The target is a carrier domain-containing protein from an unclassified Achromobacter.

Target sequence: MNNQNPAVAALTQKIKRFVAERNPELGDVHIDDTVDLIESRIVDSLMFVEFLLFLEDHFGCEILLDSGDVGAFRTVRGIYDNFNQKAGVVNV

Starting nanobody, numbered sequentially along the chain like the target: QVQLVESGGGLVQVGGSLRLSCVVSGSSFSIGIMGWYRQAPGKRREMVADIGVFGDTDYAGSVKGRFTISRDNAKKTSYLQMNNVKPEDTGVYYCRLGLLEDYWGQGTQVTVSS

The predicted pose of the binder on its target:
């Protein structure tokens, strides 16, 4: 595992589990904190809304996607940096 | 209370072009999978085109190469560009948004004149 931050490593394992439950055909995917989850199709359009709900639950926040920019969700590191220790509503 | 409003329907000559628009309001996740479906009188509603939040598209075989779906996530809008229209393209066109459940617009009539 390339991540040294335990919180990022824990999020990575949760994301692997989330994806495996919804797309078992991917098998055991490699995710480090630089893998592009969207370009690699690890997170696809079909699961994306559920993925946002999963992140809200993990971080304890509400996500508003008003800008339409999904770039915040490309990597585990980016997700962690955008949502870690946030409370209330996070605009993306 | 997700709302979908279609526009751009009307009368178009065979071989002509028309652009449909669908604006979504009322949800923090208004940018789910967007699509266009159509229904001719006496027929089942059929898929025309889908576009995922990441821009991935899928088309019915009967429209592939003639119709193009696109989206502007910031405007919460999808577009259906209809080129080289044929009489069989006549029908009511419905916008669809796939979030946790499906949402549908009221439909816009497209009539291809022969």
């Amino acid at each position: 595992m390339n991540n040294q931050n335990p919180a990022v490593a824990a999020l990575t394992q949760k994301i692997k589990r989330f994806v495996a439950e919804r797309n078992p055909e991917l098998g055991d995917v490699h995710i480090d904190d630089t893998v592009d989850l969207i370009e690699s199709r690890i997170v696809d359009s079909l699961m994306f809304v559920e993925f946002l709900l999963f992140l809200e639950d993990h971080f304890g926040c509400e996500i508003l996607l008003d800008s339409g920019d999904v770039g915040a969700f490309r990597t585990v590191r980016g997700i962690y940096d955008n949502f870690n220790q946030k409370a209330g509503v996070v605009n993306v | 209370q997700v709302q979908l409003v279609e526009s751009g329907g009307g009368l178009v000559q065979v071989g002509g072009s028309l652009r449909l628009s669908c604006v979504v309001s009322g949800s923090s996740f208004s940018i789910g999978i967007m699509g266009w479906y159509r229904q001719a009188p006496g027929k089942r509603r059929e898929m025309v085109a889908d576009i995922g939040v990441f821009g991935d598209t899928d088309y019915a075989g009967s429209v592939k190469g003639r119709f193009t779906i696109s989206r502007d996530n910031a405007k919460k809008t999808s577009y259906l560009q209809m080129n080289n229209v044929k009489p069989e393209d006549t029908g009511v066109y419905y916008c669809r948004l796939g979030l946790l459940e499906d949402y549908w617009g009221q439909g816009t009539q497209v009539t291809v004149s022969s």

Nothing here is measured in a lab: the structures are computed, and each effect is judged by how a prediction model rates the interface.

The first step is I31F in the nanobody's CDR1, and predicted affinity is lower. I31 rests against L65 on a target strand, whereas with F31 the model cannot place the binder reliably. Both side chains are hydrophobic, so the trouble may be shape, with a broad ring fitting poorly where a compact branched group sits. The starting design remains the current lead.

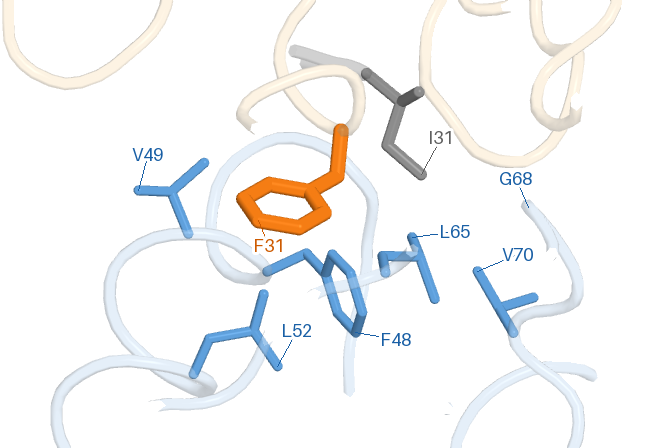
I31F near target F48, V49, L52, L65, G68 and V70, with the old side chain gray, the new one orange and target residues blue. Here and below, any dashes link polar atoms that lie close in one sampled model; the discussion ignores those that don't recur across predictions.

Next come V53P and D58N together in CDR2, giving much lower predicted affinity. V53 touches target S45 and F48 and makes a backbone hydrogen bond to S45, while D58 has no consistent contact. The double mutant has no dependable binding position. Proline restricts the backbone and asparagine removes a charge, but this step cannot separate those effects. The pair is dropped.

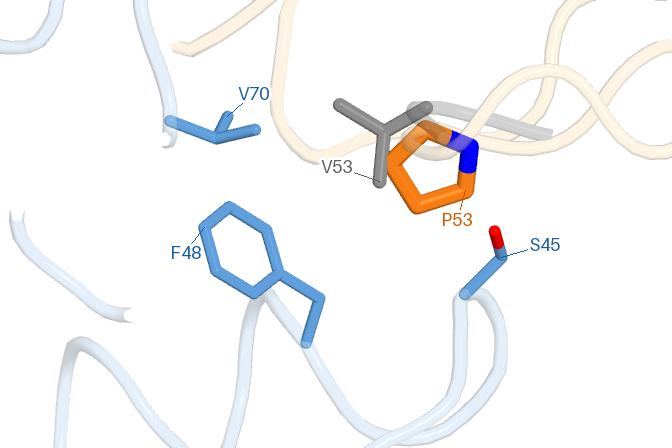
V53P beside target S45, F48 and V70, with the variant overlaid on the earlier design's pose.

With S30F and M34V, both in CDR1, predicted affinity is higher. S30 has no lasting contact, but F30 lies along target L65, D66, S67 and G68, where a strand runs into a loop. Position 34 makes no steady contact as either residue.

The binder also shifts. Its I31 gains target V49 and L52, its F29 loses L52 and L53, and framework N73 loses G68. A ring covering a stretch that serine leaves bare is a plausible source of the gain, though M34V could contribute by changing how the loop is supported. Both mutations go into the current lead.

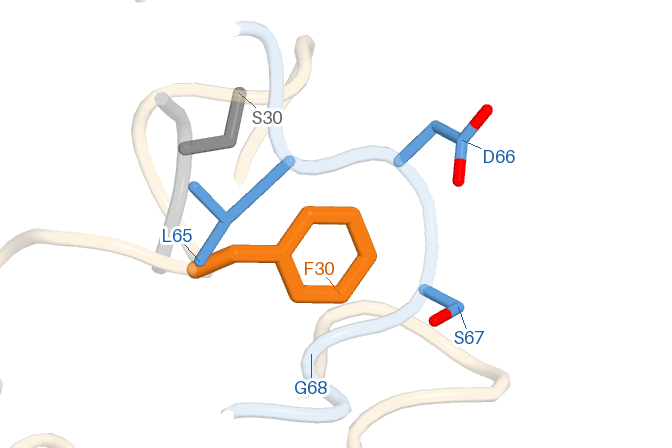
S30F with target L65, D66, S67 and G68, the old binder overlaid on the new pose.

V53P now goes in alone, and predicted affinity rises. In the current lead, V53 touches target F48 and hydrogen-bonds to S45 through its backbone. P53 sits against both of these helix residues without that bond, and the binder's F54 also loses its backbone bond to S45.

A snug ring and a stiffer CDR2 may be worth more than those hydrogen bonds. The earlier loss with this proline could reflect either D58N or the different CDR1 it was paired with. P53 is carried forward alongside F30 and V34.

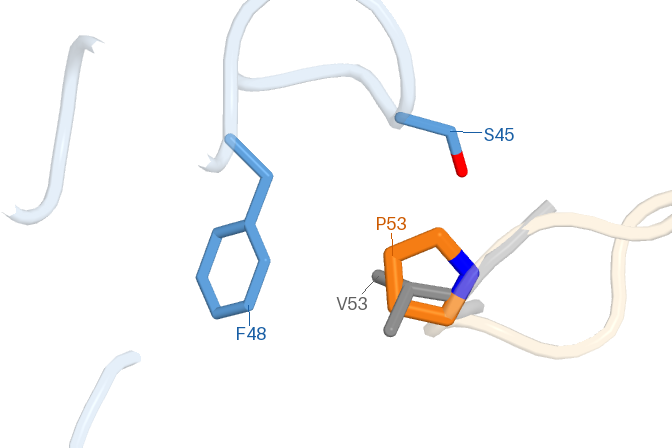
V53P next to target S45 and F48.

At the neighboring CDR2 position, F54I lowers predicted affinity sharply. F54 nestles among target I38, V43, D44, S45, F48 and V70. Isoleucine keeps much of that environment, reaches R41 and restores the backbone bond to S45, but its side chain no longer lies against V43 or S45. A flat ring probably fills this largely hydrophobic site better, and the regained bond does not make up the difference. F54 stays.

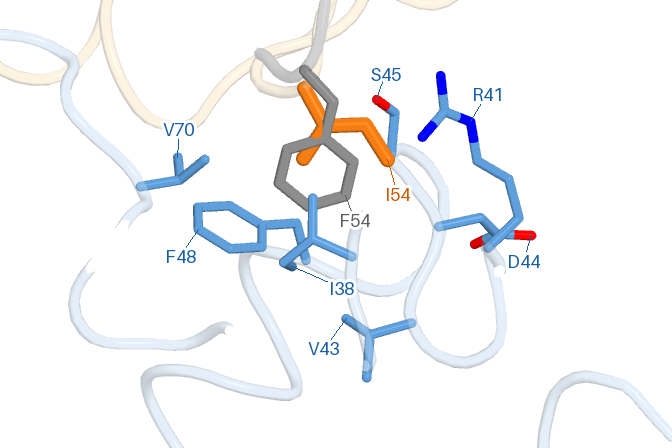
F54I among target I38, R41, V43, D44, S45, F48 and V70.

Predicted affinity is also far lower with P53W. The proline fits against target S45 and F48, while the tryptophan variant finds no convincing placement. The large indole may be too much for a spot that accommodates valine or proline, and the backbone restraint is gone too. The current lead keeps P53.

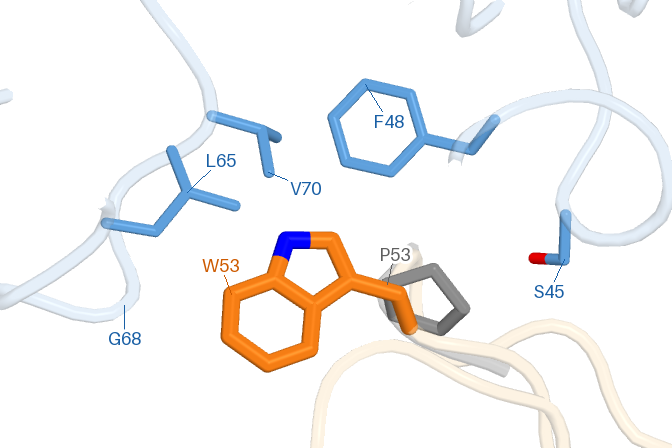
P53W with target S45, F48, L65, G68 and V70.

Back in CDR1, F30I causes a large drop in predicted affinity. I30 still reaches target L65, D66 and G68 but loses S67, and the binder's F54 loses target V43. Hydrophobicity alone seems insufficient here, perhaps because a broad aromatic face covers the target loop better than a branched chain. This supports a real role for F30, which is retained.

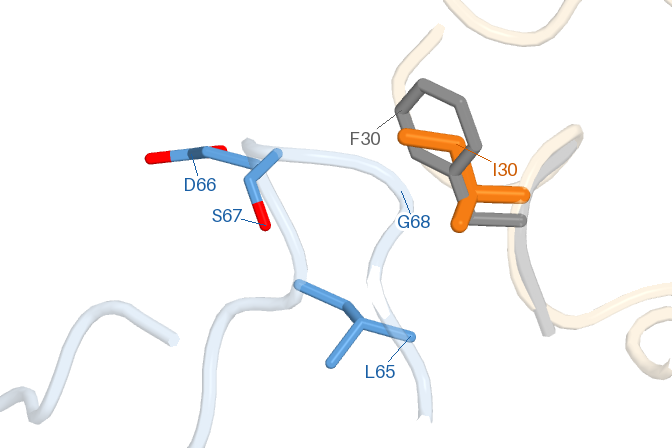
F30I alongside target L65, D66, S67 and G68.

The next step, G52N in CDR2, leaves predicted affinity much lower. G52 only grazes target S45, and with asparagine there the model cannot settle on a complex. Slight contact does not mean spare room: glycine may let the loop approach the helix closely, or allow a backbone shape that other residues resist. The mutation is set aside.

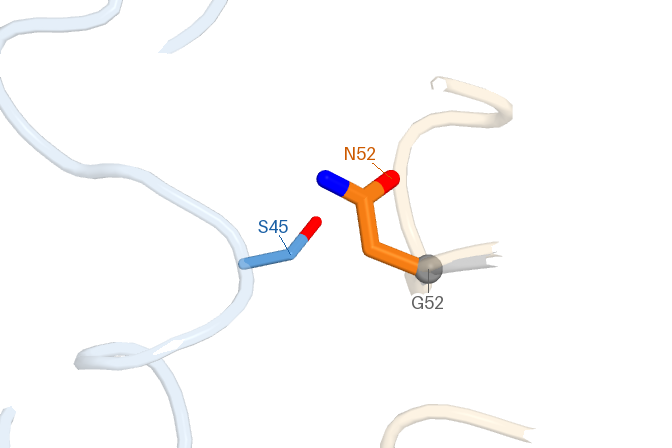
G52N near target S45, with the variant overlaid on the earlier design's pose.

Combining F30N in CDR1 with F54L in CDR2 gives far lower predicted affinity. The current lead has one ring along target L65 to G68 and the other in the site lined by I38, F48 and V70. Without them, the binder's position is uncertain. Neither mutation is isolated, though the result agrees with the single isoleucine substitutions at these positions. Both phenylalanines stay.

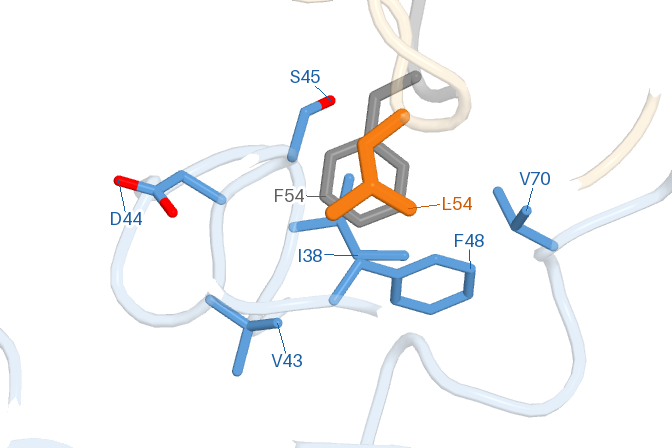
F54L among target I38, V43, D44, S45, F48 and V70.

In CDR3, L99R brings predicted affinity down steeply. L99 just brushes target V49, and R99 makes fuller contact with it, while the binder's I31 loses target F48. Placing a charge beside a hydrophobic helix face may be costly, and may disturb the neighboring packing. Closer contact at one position is no guarantee of a better interface, and L99 is kept.

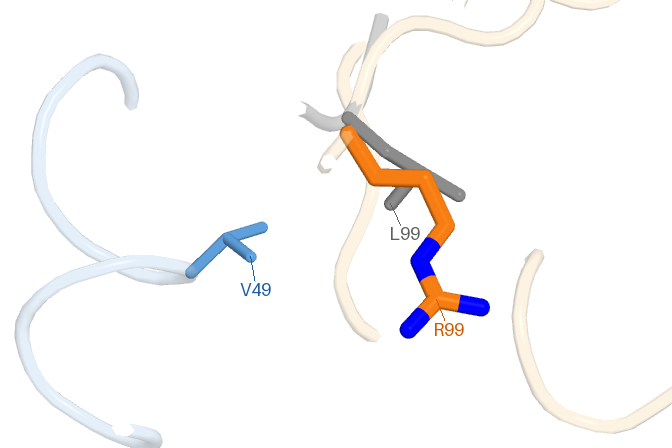
L99R beside target V49.

For D56E in CDR2 plus L100Y in CDR3, predicted affinity is much lower. Locally, little changes: E56 still hydrogen-bonds to target S45, and Y100 meets V49 and L53 as the leucine does. Elsewhere, the binder's I31 loses target F48 and L65. One or both larger side chains may nudge CDR1 out of place, but the blame cannot be assigned. Neither is adopted.

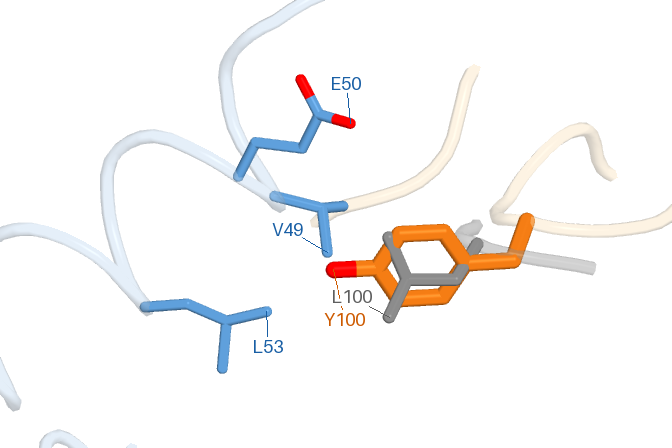
L100Y with target V49, E50 and L53.

Pairing S27D in CDR1 with D56N in CDR2 also cuts predicted affinity heavily. S27 skims target L64, L65 and D66, D56 hydrogen-bonds to S45, and the variant yields no trustworthy complex. The new aspartate could be repelled by target D66, or neutral asparagine could be a weaker partner for the serine hydroxyl. Either is possible, and the current lead is unchanged.

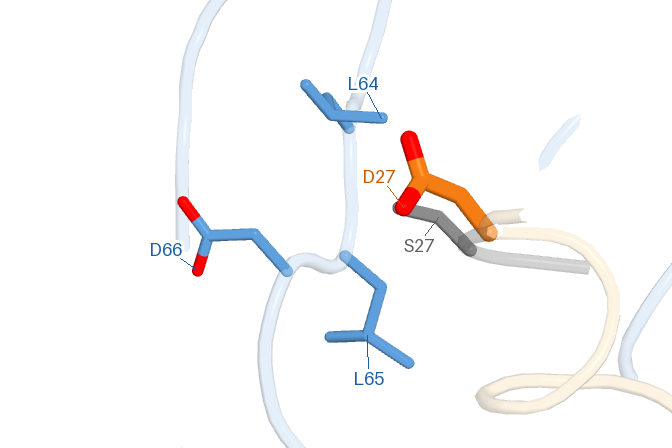
S27D near target L64, L65 and D66, with the variant overlaid on the earlier design's pose.

With D56H alone, predicted affinity is far lower. The binder gives up its hydrogen bond from D56 to target S45, and H56 instead leans against R41 in a target loop and hydrogen-bonds to it. The bonds are evidently not interchangeable in the model. A short carboxylate may suit S45, near the start of its helix, particularly well. D56 stays.

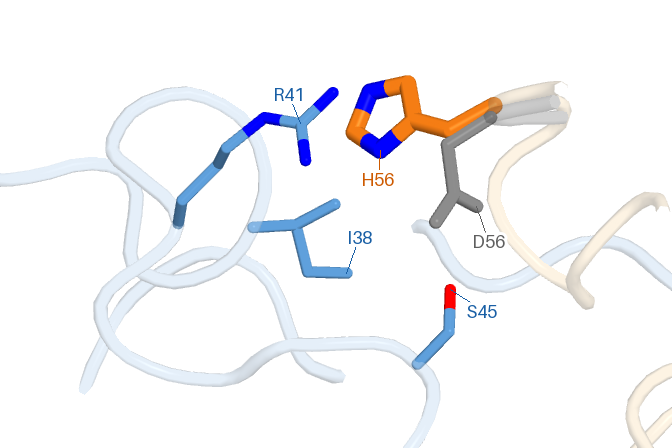
D56H with target I38, R41 and S45.

Returning to position 52, G52L produces a major fall in predicted affinity. In place of glycine's light touch on target S45, there is no well-defined binding position at all. Since a polar and a hydrophobic replacement fare alike, limited space or backbone geometry is a likelier explanation than polarity. G52 is retained.

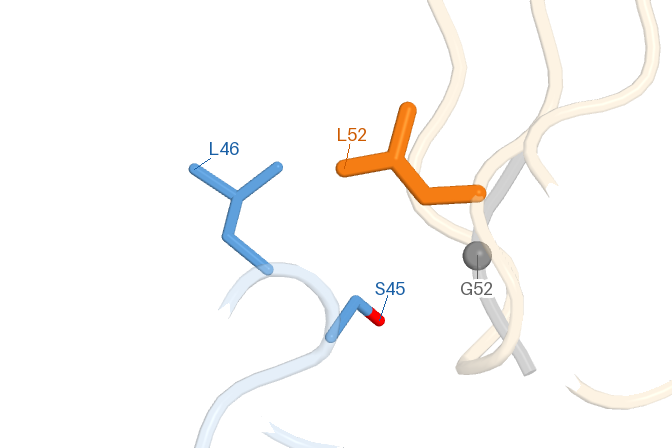
G52L near target S45 and L46.

The step to F54W in CDR2 makes predicted affinity much lower. W54 touches the same target residues as F54: I38, V43, D44, S45, F48 and V70. The only contact lost is between the binder's I33 and target S45, so the contacts hardly explain the size of the effect. Taken with F54I, it suggests a site sensitive to both size and shape. The current lead keeps F54.

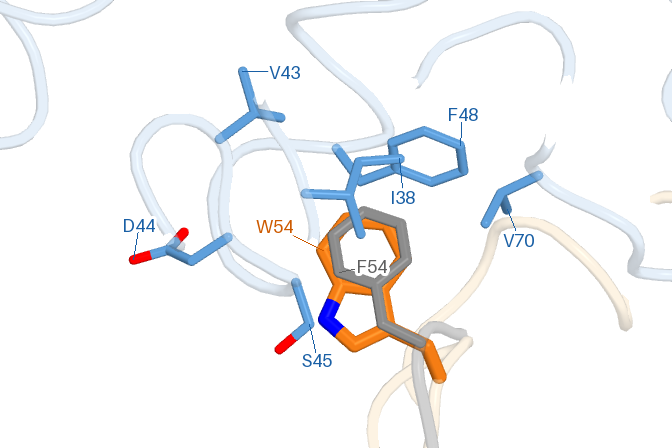
F54W among target I38, V43, D44, S45, F48 and V70.

With P53G in CDR2, predicted affinity is far below that of the current lead. Glycine removes the ring that rests on target S45 and F48, and the model no longer docks the binder with confidence. It also adds flexibility right after G52. Together with P53W, this points to a need for a compact side chain and a restrained backbone, so P53 stays.

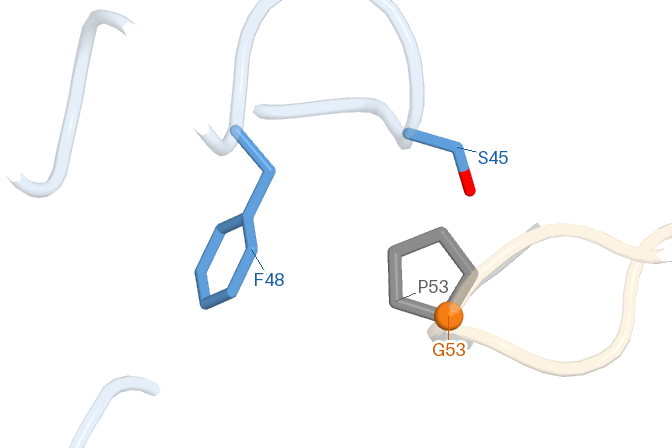
P53G next to target S45 and F48.

The best design overall carries S30F, M34V and V53P. Its predicted affinity is much higher than that of the starting nanobody, although the model is only moderately confident in the interface.

Final sequence: QVQLVESGGGLVQVGGSLRLSCVVSGSSFFIGIVGWYRQAPGKRREMVADIGPFGDTDYAGSVKGRFTISRDNAKKTSYLQMNNVKPEDTGVYYCRLGLLEDYWGQGTQVTVSS

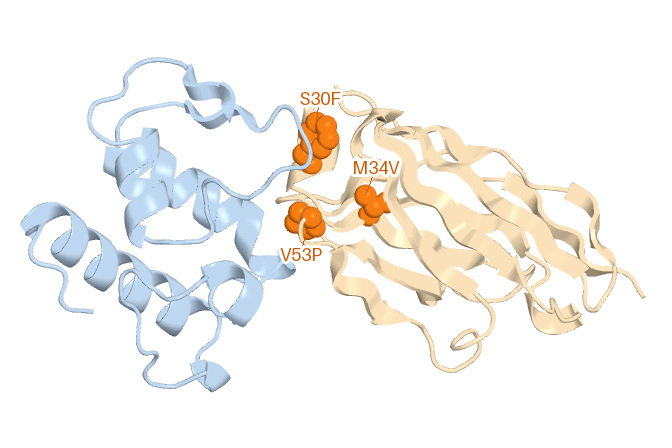
The whole final complex, with the target pale blue, the binder pale orange and the side chains that differ from the start as orange spheres.

For this target, the predictions favor closely fitted hydrophobic side chains around the helix that runs through S45, F48 and V49. Phenylalanine is preferred at binder position 54, among target I38, V43, F48 and V70, and at position 30, along target L65 to G68. Between them, the branched I31 meets target F48, V49, L52 and L65. The binder's I33 covers target S45 and L46, L100 covers V49 and L53, and N73 touches G68 in the final model, though none of these is tested alone. Around target S45, the favored binder residues are glycine at 52, proline at 53 and a hydrogen-bonding aspartate at 56.

The predictions argue against adding a side chain at 52, putting a ring at 31, using tryptophan at 53 or 54, or trading either key phenylalanine for isoleucine. They also disfavor glycine at 53, histidine at 56 and arginine at 99 beside target V49. Throughout, good shape and a well-held loop appear to matter more than extra bulk or an added hydrogen bond.